A threonine in one of the target's helices stood out at this site, because both the binder's first helix and its long loop gathered around it. The target was the 8-oxo-dGTP diphosphatase of Microbacterium, and the binder a 79-residue miniprotein. All structures and changes in binding described here were computed, not measured.

Target sequence: MPLPEVCVVFVMRTGADGLEVLLGDRLTGAGRGRIVGAGSALQRGETARDAAVRGLLEEVGVGVAASDLREAGVVERHFPTRRTLSEHATVFVCRRFTGVPAASATLAPRWFPLGEIPYGRMRADTVRWLPGVLRGGSVDARFTFGADLSTVVLEAS

Starting binder: MEEEISEEEYREFREEMLEFVDEDIDRYIKRARKEGKELDEEAIREFAKNLMGSGAGDASLQFYVTKEEIVERVKEKLQ

The predicted pose of the binder on its target:
């Protein structure tokens, strides 16, 4: 059975002191309390790109054109002791957007300068790939988490 | 290669998902009451839609729970 599919979109802007990325506090589900990028689970028949456009609008009120999304790659997170958490995430970056980010029932968004991203509040794999992705790079990685659901015990490319 | 889940595993995973759903519903209702908001059908359906569409960590929800189940659970907890 294939992993459940999600997309995550890192919207970026130029702030007063340099580049910033839109992240947020997760308010619901198994990820509640973590800092994440905006995103969505893919609906049946939906491409990751279409889910990204829809999810940004629904979750934080931000509009993007599908053509403005840079597809940066894929991250798989595997939780063998808690399989319902496992997921296949398609990663996008976008520097053009409309609207003012606003909280929804699921995410409370905030802008973070790139040097102030709170990786300690994010899934432990994120620090290994997000900095490169935000600088224009890509990711193609698979992470396995230990029984504590927090420690990366295996990384593969 | 991942194995197909058994009927016993499906039931266990669904129970786990419903526990998360019920926790989220409890928080939603608590927030609405604190803010003095009345939860009509439209608001409840919007909440269920957002919960089903949310990303990381919740992607499995759609395989075990439906939007209509979430709506019904909210209504039951409001009684």
């Amino acid at each position: 059975m294939p992993l459940p599919e999600v997309c995550v979109v890192f919207v970026m802007r130029t702030g007063a002191d340099g580049l910033e990325v839109l992240l947020g506090d997760r308010l619901t589900g198994a990820g509640r309390g973590r800092i994440v990028g905006a995103g969505s689970a893919l609906q049946r028949g939906e491409t990751a790109r279409d889910a990204a456009v829809r999810g940004l609008l629904e979750e934080v009120g931000v509009g993007v054109a599908a053509s403005d999304l840079r597809e940066a790659g894929v991250v798989e997170r595997h939780f063998p002791t808690r399989r319902t958490l496992s997921e296949h995430a398609t990663v996008f970056v976008c520097r053009r957007f409309t609207g003012v980010p606003a909280a929804s029932a699921t995410l409370a968004p905030r802008w973070f300068p790139l040097g102030e991203i709170p990786y300690g509040r994010m899934r432990a794999d994120t620090v290994r790939w997000l900095p490169g992705v935000l600088r224009g790079g890509s990711v193609d990685a698979r992470f396995t988490f230990g029984a504590d659901l927090s420690t990366v015990v295996l990384e593969a490319s | 290669m991942e194995e197909e889940i058994s009927e016993e595993e499906y039931r266990e995973f669904r129970e786990e998902m419903l526990e998360f759903v019920d926790e989220d519903i409890d928080r939603y209702i608590k927030r609405a009451r604190k803010e003095g908001k009345e939860l009509d059908e439209e608001a409840i359906r919007e909440f269920a839609k957002n919960l089903m569409g949310s990303g990381a960590g919740d992607a499995s929800l759609q395989f075990y729970v439906t939007k209509e189940e979430i709506v019904e659970r909210v209504k039951e907890k409001l009684q």

That threonine was target Thr84. Each mutant was built on, and compared with, the best design so far, called the incumbent.

## Mutant 1: Gly55

Phenylalanine went in place of binder Gly55, a loop residue that grazed target Val6, Gly39 and Ser40, among others. Against the incumbent, it likely lost on binding. The ring lay against those residues, Val8 and Val36, but binder Gly57 and Asp58 lost hydrogen bonds, suggesting that its bulk displaced the loop.

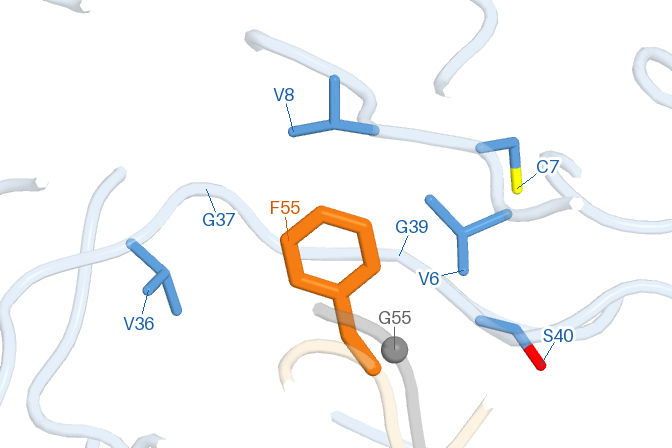
Phenylalanine in place of Gly55 near target Val6, Val8 and Val36, with the old side chain gray, the new orange and target residues blue. The close-ups each come from a single predicted structure, whose polar contacts are dashed; the description keeps to bonds found in a majority of the models.

## Mutant 2: Glu2

Aspartate went in place of binder Glu2, which only brushed target Met1. Predicted affinity held steady. The shorter acid found no lasting partner, but there had been little to lose.

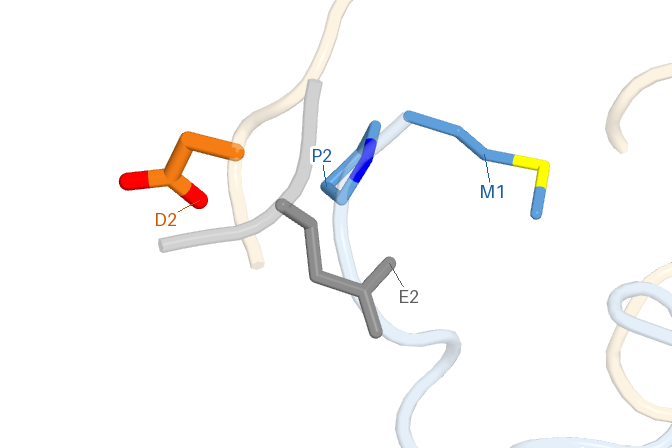
Aspartate in place of Glu2 near target Met1 and Pro2, with the old binder overlaid on the new pose.

## Mutant 3: Ala56 and Phe63

The binder's loop received glutamate in place of Ala56, which skimmed target Val6, Arg26 and Glu87, and tyrosine in place of Phe63, which rested on target Pro4. I'd call the pair a predicted winner, and it became the incumbent. Glu56 met target Val36 and formed salt bridges with Arg77 and Arg123, while Tyr63 stayed on Pro4. Charge pairing was a plausible reason, though neither substitution was tried alone.

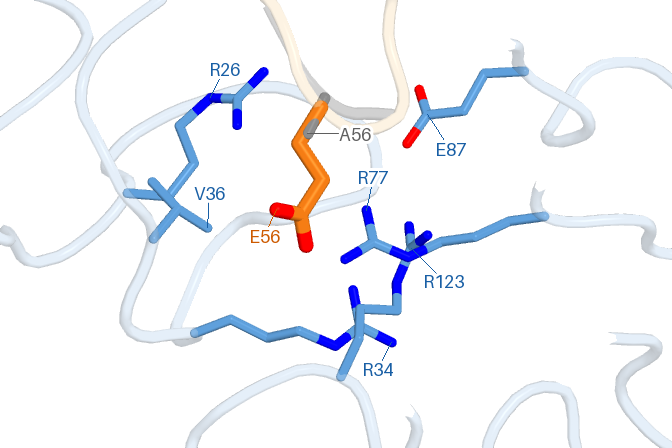
Glutamate in place of Ala56 among target Arg26, Val36, Arg77 and Arg123.

## Mutant 4: Gly55

Alanine went in place of binder Gly55, still in light contact with target Val6, Gly39 and Ser40. The binder was expected to hold on more loosely than the incumbent. Ala55 pressed against those residues, while the binder's first helix lost contacts with target Gly29, Arg83 and Thr84. As with phenylalanine, a side chain here seemed to disturb the fit elsewhere.

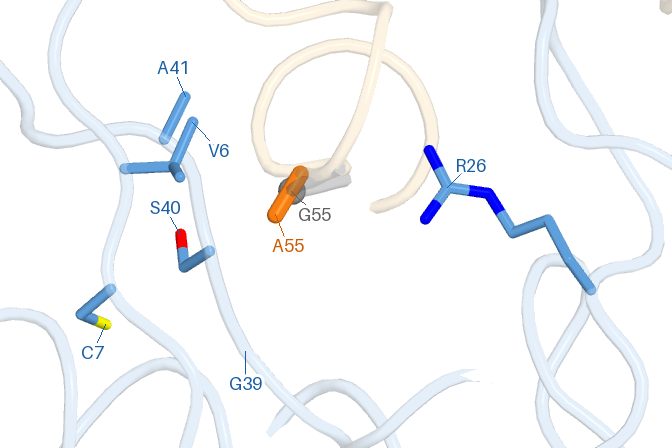
Alanine in place of Gly55 beside target Val6, Gly39 and Ser40.

## Mutant 5: Asn50

The binder's second helix took leucine in place of Asn50, which hovered by target Glu58 and Ser104 to Thr106. This mutant showed better predicted binding and became the incumbent. Leu50 settled against target Glu58, and binder Phe47 reached target Ala105. Nonpolar packing probably suited this patch better than a loosely engaged amide.

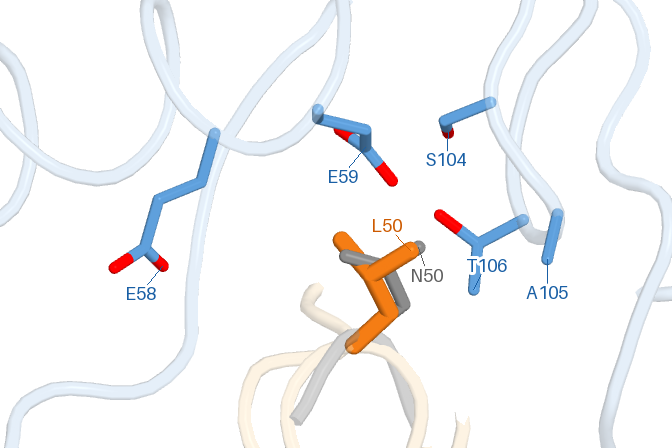
Leucine in place of Asn50 near target Glu58, Ala105 and Thr106.

## Mutant 6: Glu2 and Leu51

Phenylalanine went in place of binder Glu2, then touching target Pro2, and isoleucine in place of Leu51, which leaned on target Thr28. Together they had a neutral influence on modelled binding. Phe2 met target Met1 and Ile51 kept Thr28, apparently trading like for like.

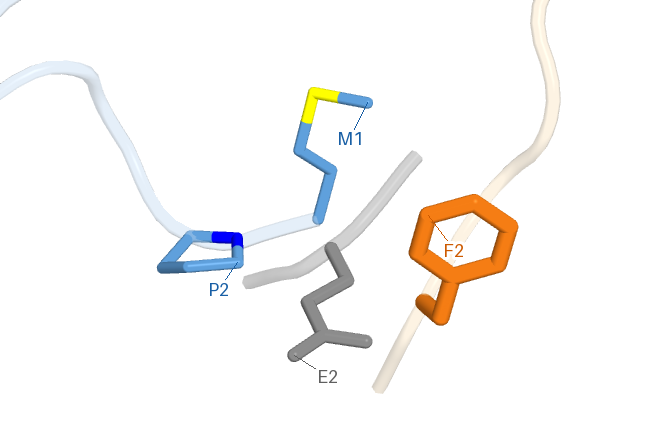
Phenylalanine in place of Glu2 near target Met1 and Pro2.

## Mutant 7: Phe20

The binder's first helix took leucine in place of Phe20, which covered target Gly29 and Ala30. Against the incumbent, it likely won on binding, and was carried forward. Leu20 touched only Ala30, and binder Glu16 regained its packing against target Thr84. Perhaps the smaller side chain let the helix seat better.

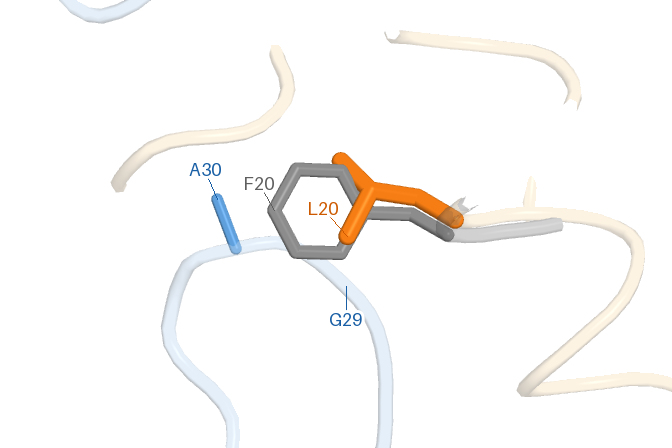
Leucine in place of Phe20 beside target Gly29 and Ala30.

## Mutant 8: Glu42 and Asp58

Lysine went in place of binder Glu42, which had no lasting target contact, and asparagine in place of Asp58, which touched target Gly29 and hydrogen-bonded to Ala30's backbone. Computed affinity stayed level. Lys42 found no partner and Asn58 lost the hydrogen bond, so that bond appeared dispensable.

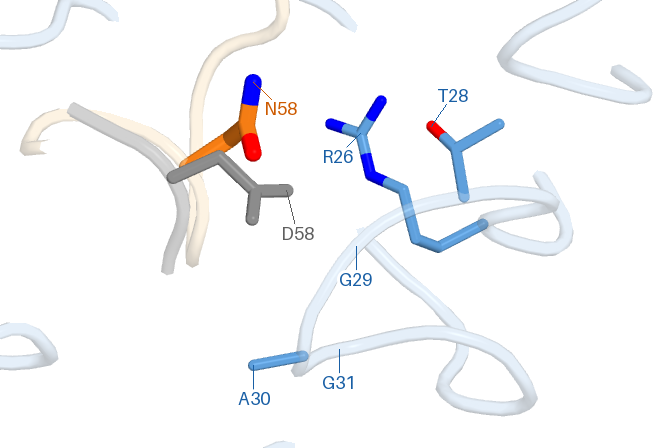
Asparagine in place of Asp58 near target Gly29 and Ala30.

## Mutant 9: Glu16

Tryptophan went in place of binder Glu16, which formed a salt bridge with target Arg82 and a hydrogen bond with Thr84. I'd call it neutral for predicted binding. The indole spread over target Arg82, Thr84 and Leu85, so packing may have replaced the polar bonds, or those bonds mattered little.

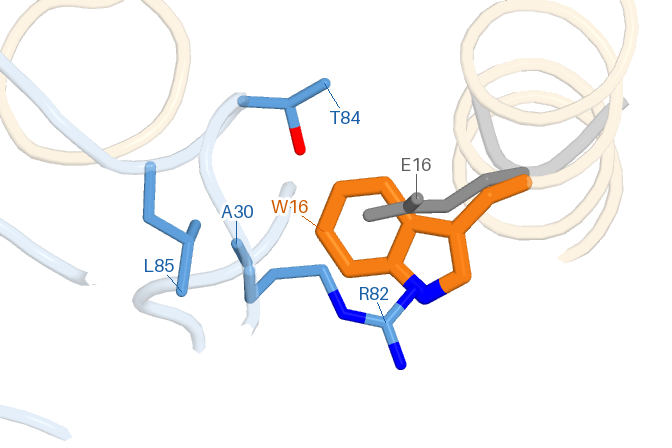
Tryptophan in place of Glu16 against target Arg82, Thr84 and Leu85.

## Mutant 10: Glu16 and Ser54

Tryptophan went in place of both binder Glu16, the partner of target Arg82 and Thr84, and Ser54, which lightly touched target Arg26, Thr28 and Thr106, among others. The binder was predicted to hold on far more loosely than the incumbent. Trp54 contacted target Thr28 and Gly29, while Trp16 met Ala30, Arg82 and Leu85. Since Trp16 alone had been tolerated, Trp54 was the likely cause, perhaps through crowding that the contacts themselves did not reveal.

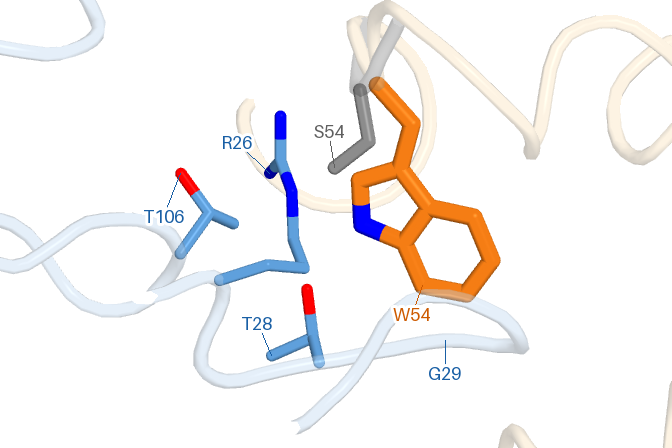
Tryptophan in place of Ser54 near target Arg26, Thr28 and Gly29.

## Mutant 11: Glu2

Proline went in place of binder Glu2, which had no stable partner in this incumbent. The mutant showed unchanged binding in the prediction. The proline touched target Met1 and Pro2, but contacts between chain ends, which are often mobile, seemed worth little.

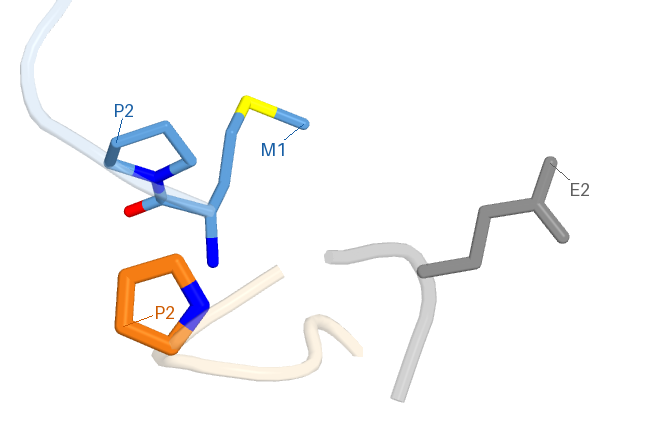
Proline in place of Glu2 near target Met1 and Pro2, with the old binder overlaid on the new pose.

## Mutant 12: Asp58

Asparagine in place of binder Asp58, the neighbor of target Gly29 and Ala30, was now tried alone. Its computed influence on binding was neutral. Asn58 merely brushed target Glu87, again suggesting that neither the charge nor the hydrogen bond was essential.

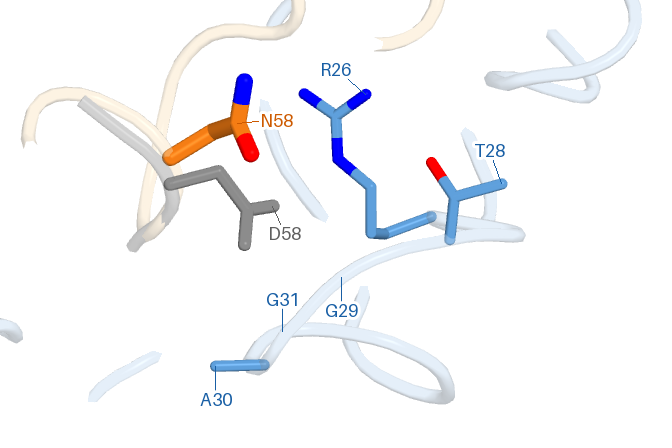
Asparagine in place of Asp58 near target Arg26, Gly29 and Ala30.

## Mutant 13: Glu4 and Glu15

Glycine went in place of binder Glu4, which lay against target Met1, and glutamine in place of Glu15, which had no regular target contact. Against the incumbent, the pair likely tied on binding. Gly4 scarcely reached Met1 and Gln15 stayed unengaged, so both positions looked peripheral.

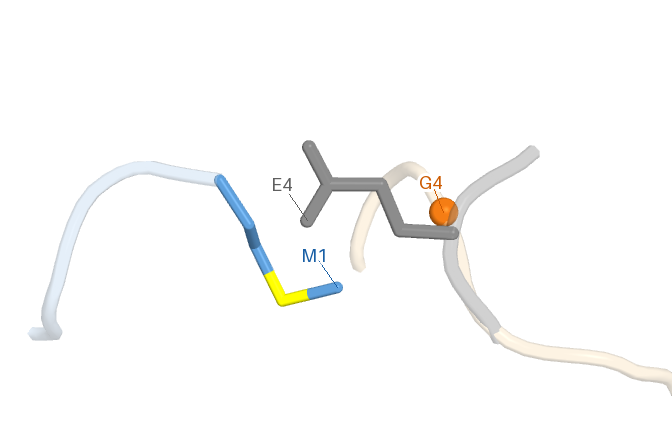
Glycine in place of Glu4 near target Met1.

## Mutant 14: Glu16 and Arg31

Aspartate went in place of binder Glu16, which bonded to target Arg82 and Thr84, and isoleucine in place of Arg31, which had no lasting target partner. Predicted affinity hardly moved. Neither new residue engaged the target, strengthening the inference that Glu16's bonds contributed little.

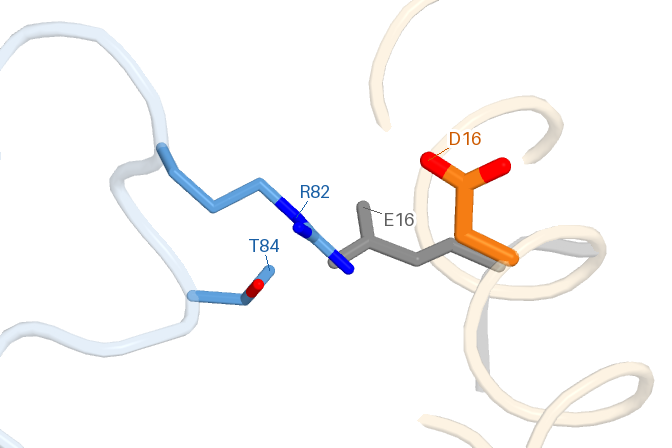
Aspartate in place of Glu16 near target Arg82 and Thr84.

## Mutant 15: Ala59

Serine went in place of binder Ala59, a loop residue resting on target Pro4. I'd call this neutral for modelled binding. Ser59 kept that contact and hydrogen-bonded to target Glu87, perhaps only repaying the cost of taking its hydroxyl out of water.

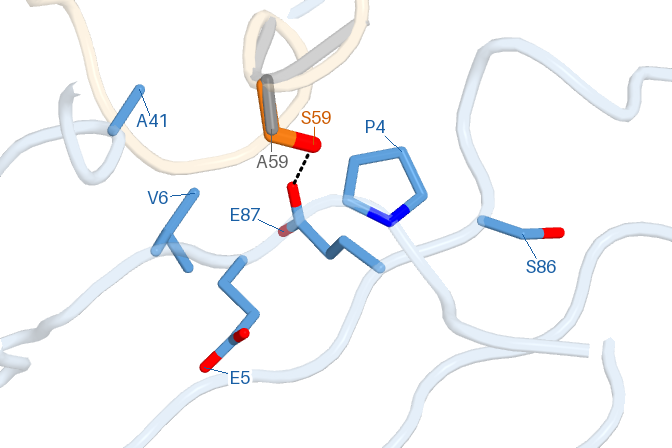
Serine in place of Ala59 near target Pro4 and Glu87.

## Mutant 16: Phe13 and Glu56

Asparagine went in place of binder Phe13, which sat on target Thr84, and phenylalanine in place of Glu56, which paired with target Arg77 and Arg123. The binder was expected to hold on about as tightly as the incumbent. Asn13 still touched Thr84, while Phe56 nestled among target Val6, Val8, Arg77, Ala89 and Trp129. Nonpolar burial may have made up for the salt bridges, though the paired substitution left this uncertain.

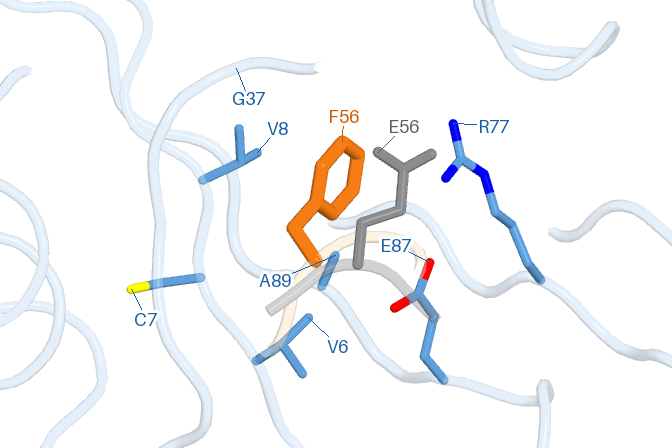
Phenylalanine in place of Glu56 among target Val6, Val8, Arg77 and Ala89.

## Mutant 17: Phe13

Leucine went in place of binder Phe13, over target Thr84. The mutant showed essentially unchanged predicted binding. Leu13 kept the contact, although binder Glu16 lost its hold on Thr84. An aromatic ring seemed unnecessary at position 13.

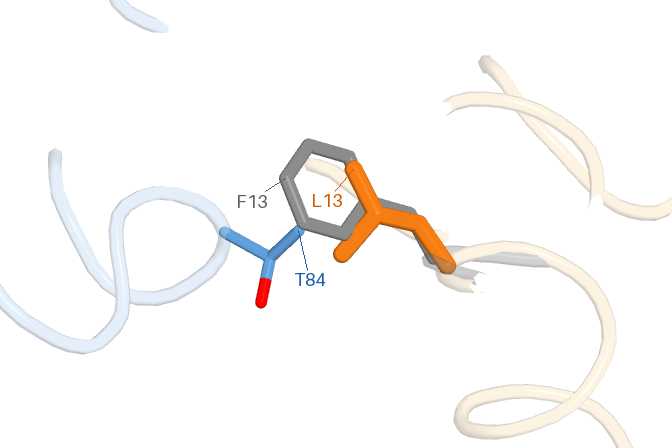
Leucine in place of Phe13 beside target Thr84.

## What the target wanted

The best design was mutant 7, with leucine in place of Phe20 and Asn50, glutamate in place of Ala56 and tyrosine in place of Phe63. It was predicted to bind far better than the start, with a confidently modelled interface.

Final binder: MEEEISEEEYREFREEMLELVDEDIDRYIKRARKEGKELDEEAIREFAKLLMGSGEGDASLQYYVTKEEIVERVKEKLQ

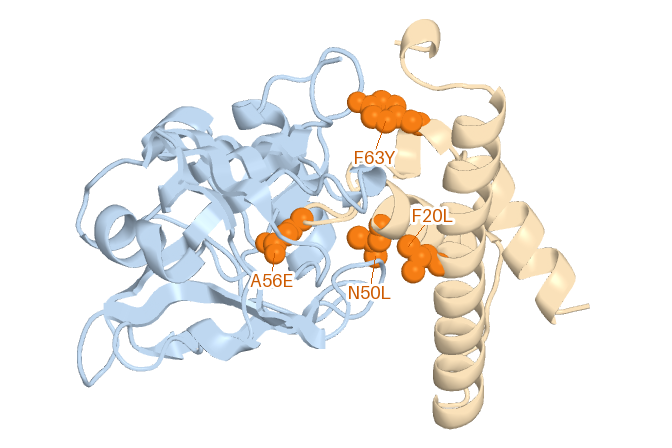
The final complex, with the target pale blue, the binder pale orange and side chains differing from the start as orange spheres.

The predictions favored a binder loop anchored by backbone hydrogen bonds, from Gly53 to target Ser40 and Ala41 and from Gly57 to target Glu87. Within it, they favored glycine at 55 and a side chain at 56 that reached into the site: glutamate for the target's arginines, or possibly phenylalanine for the nearby nonpolar residues. Glutamate's gain came together with Tyr63, on target Pro4. On the flanking helices, they favored leucine at 50 against target Glu58 and at 20 against target Ala30.

The binder's first helix covered target Thr84, but positions 13 and 16 accepted varied side chains, and changes at 2, 4, 58 and 59 made little computed difference. The predictions argued against adding a side chain at 55 or, probably, great bulk at 54, even where doing so created new contacts.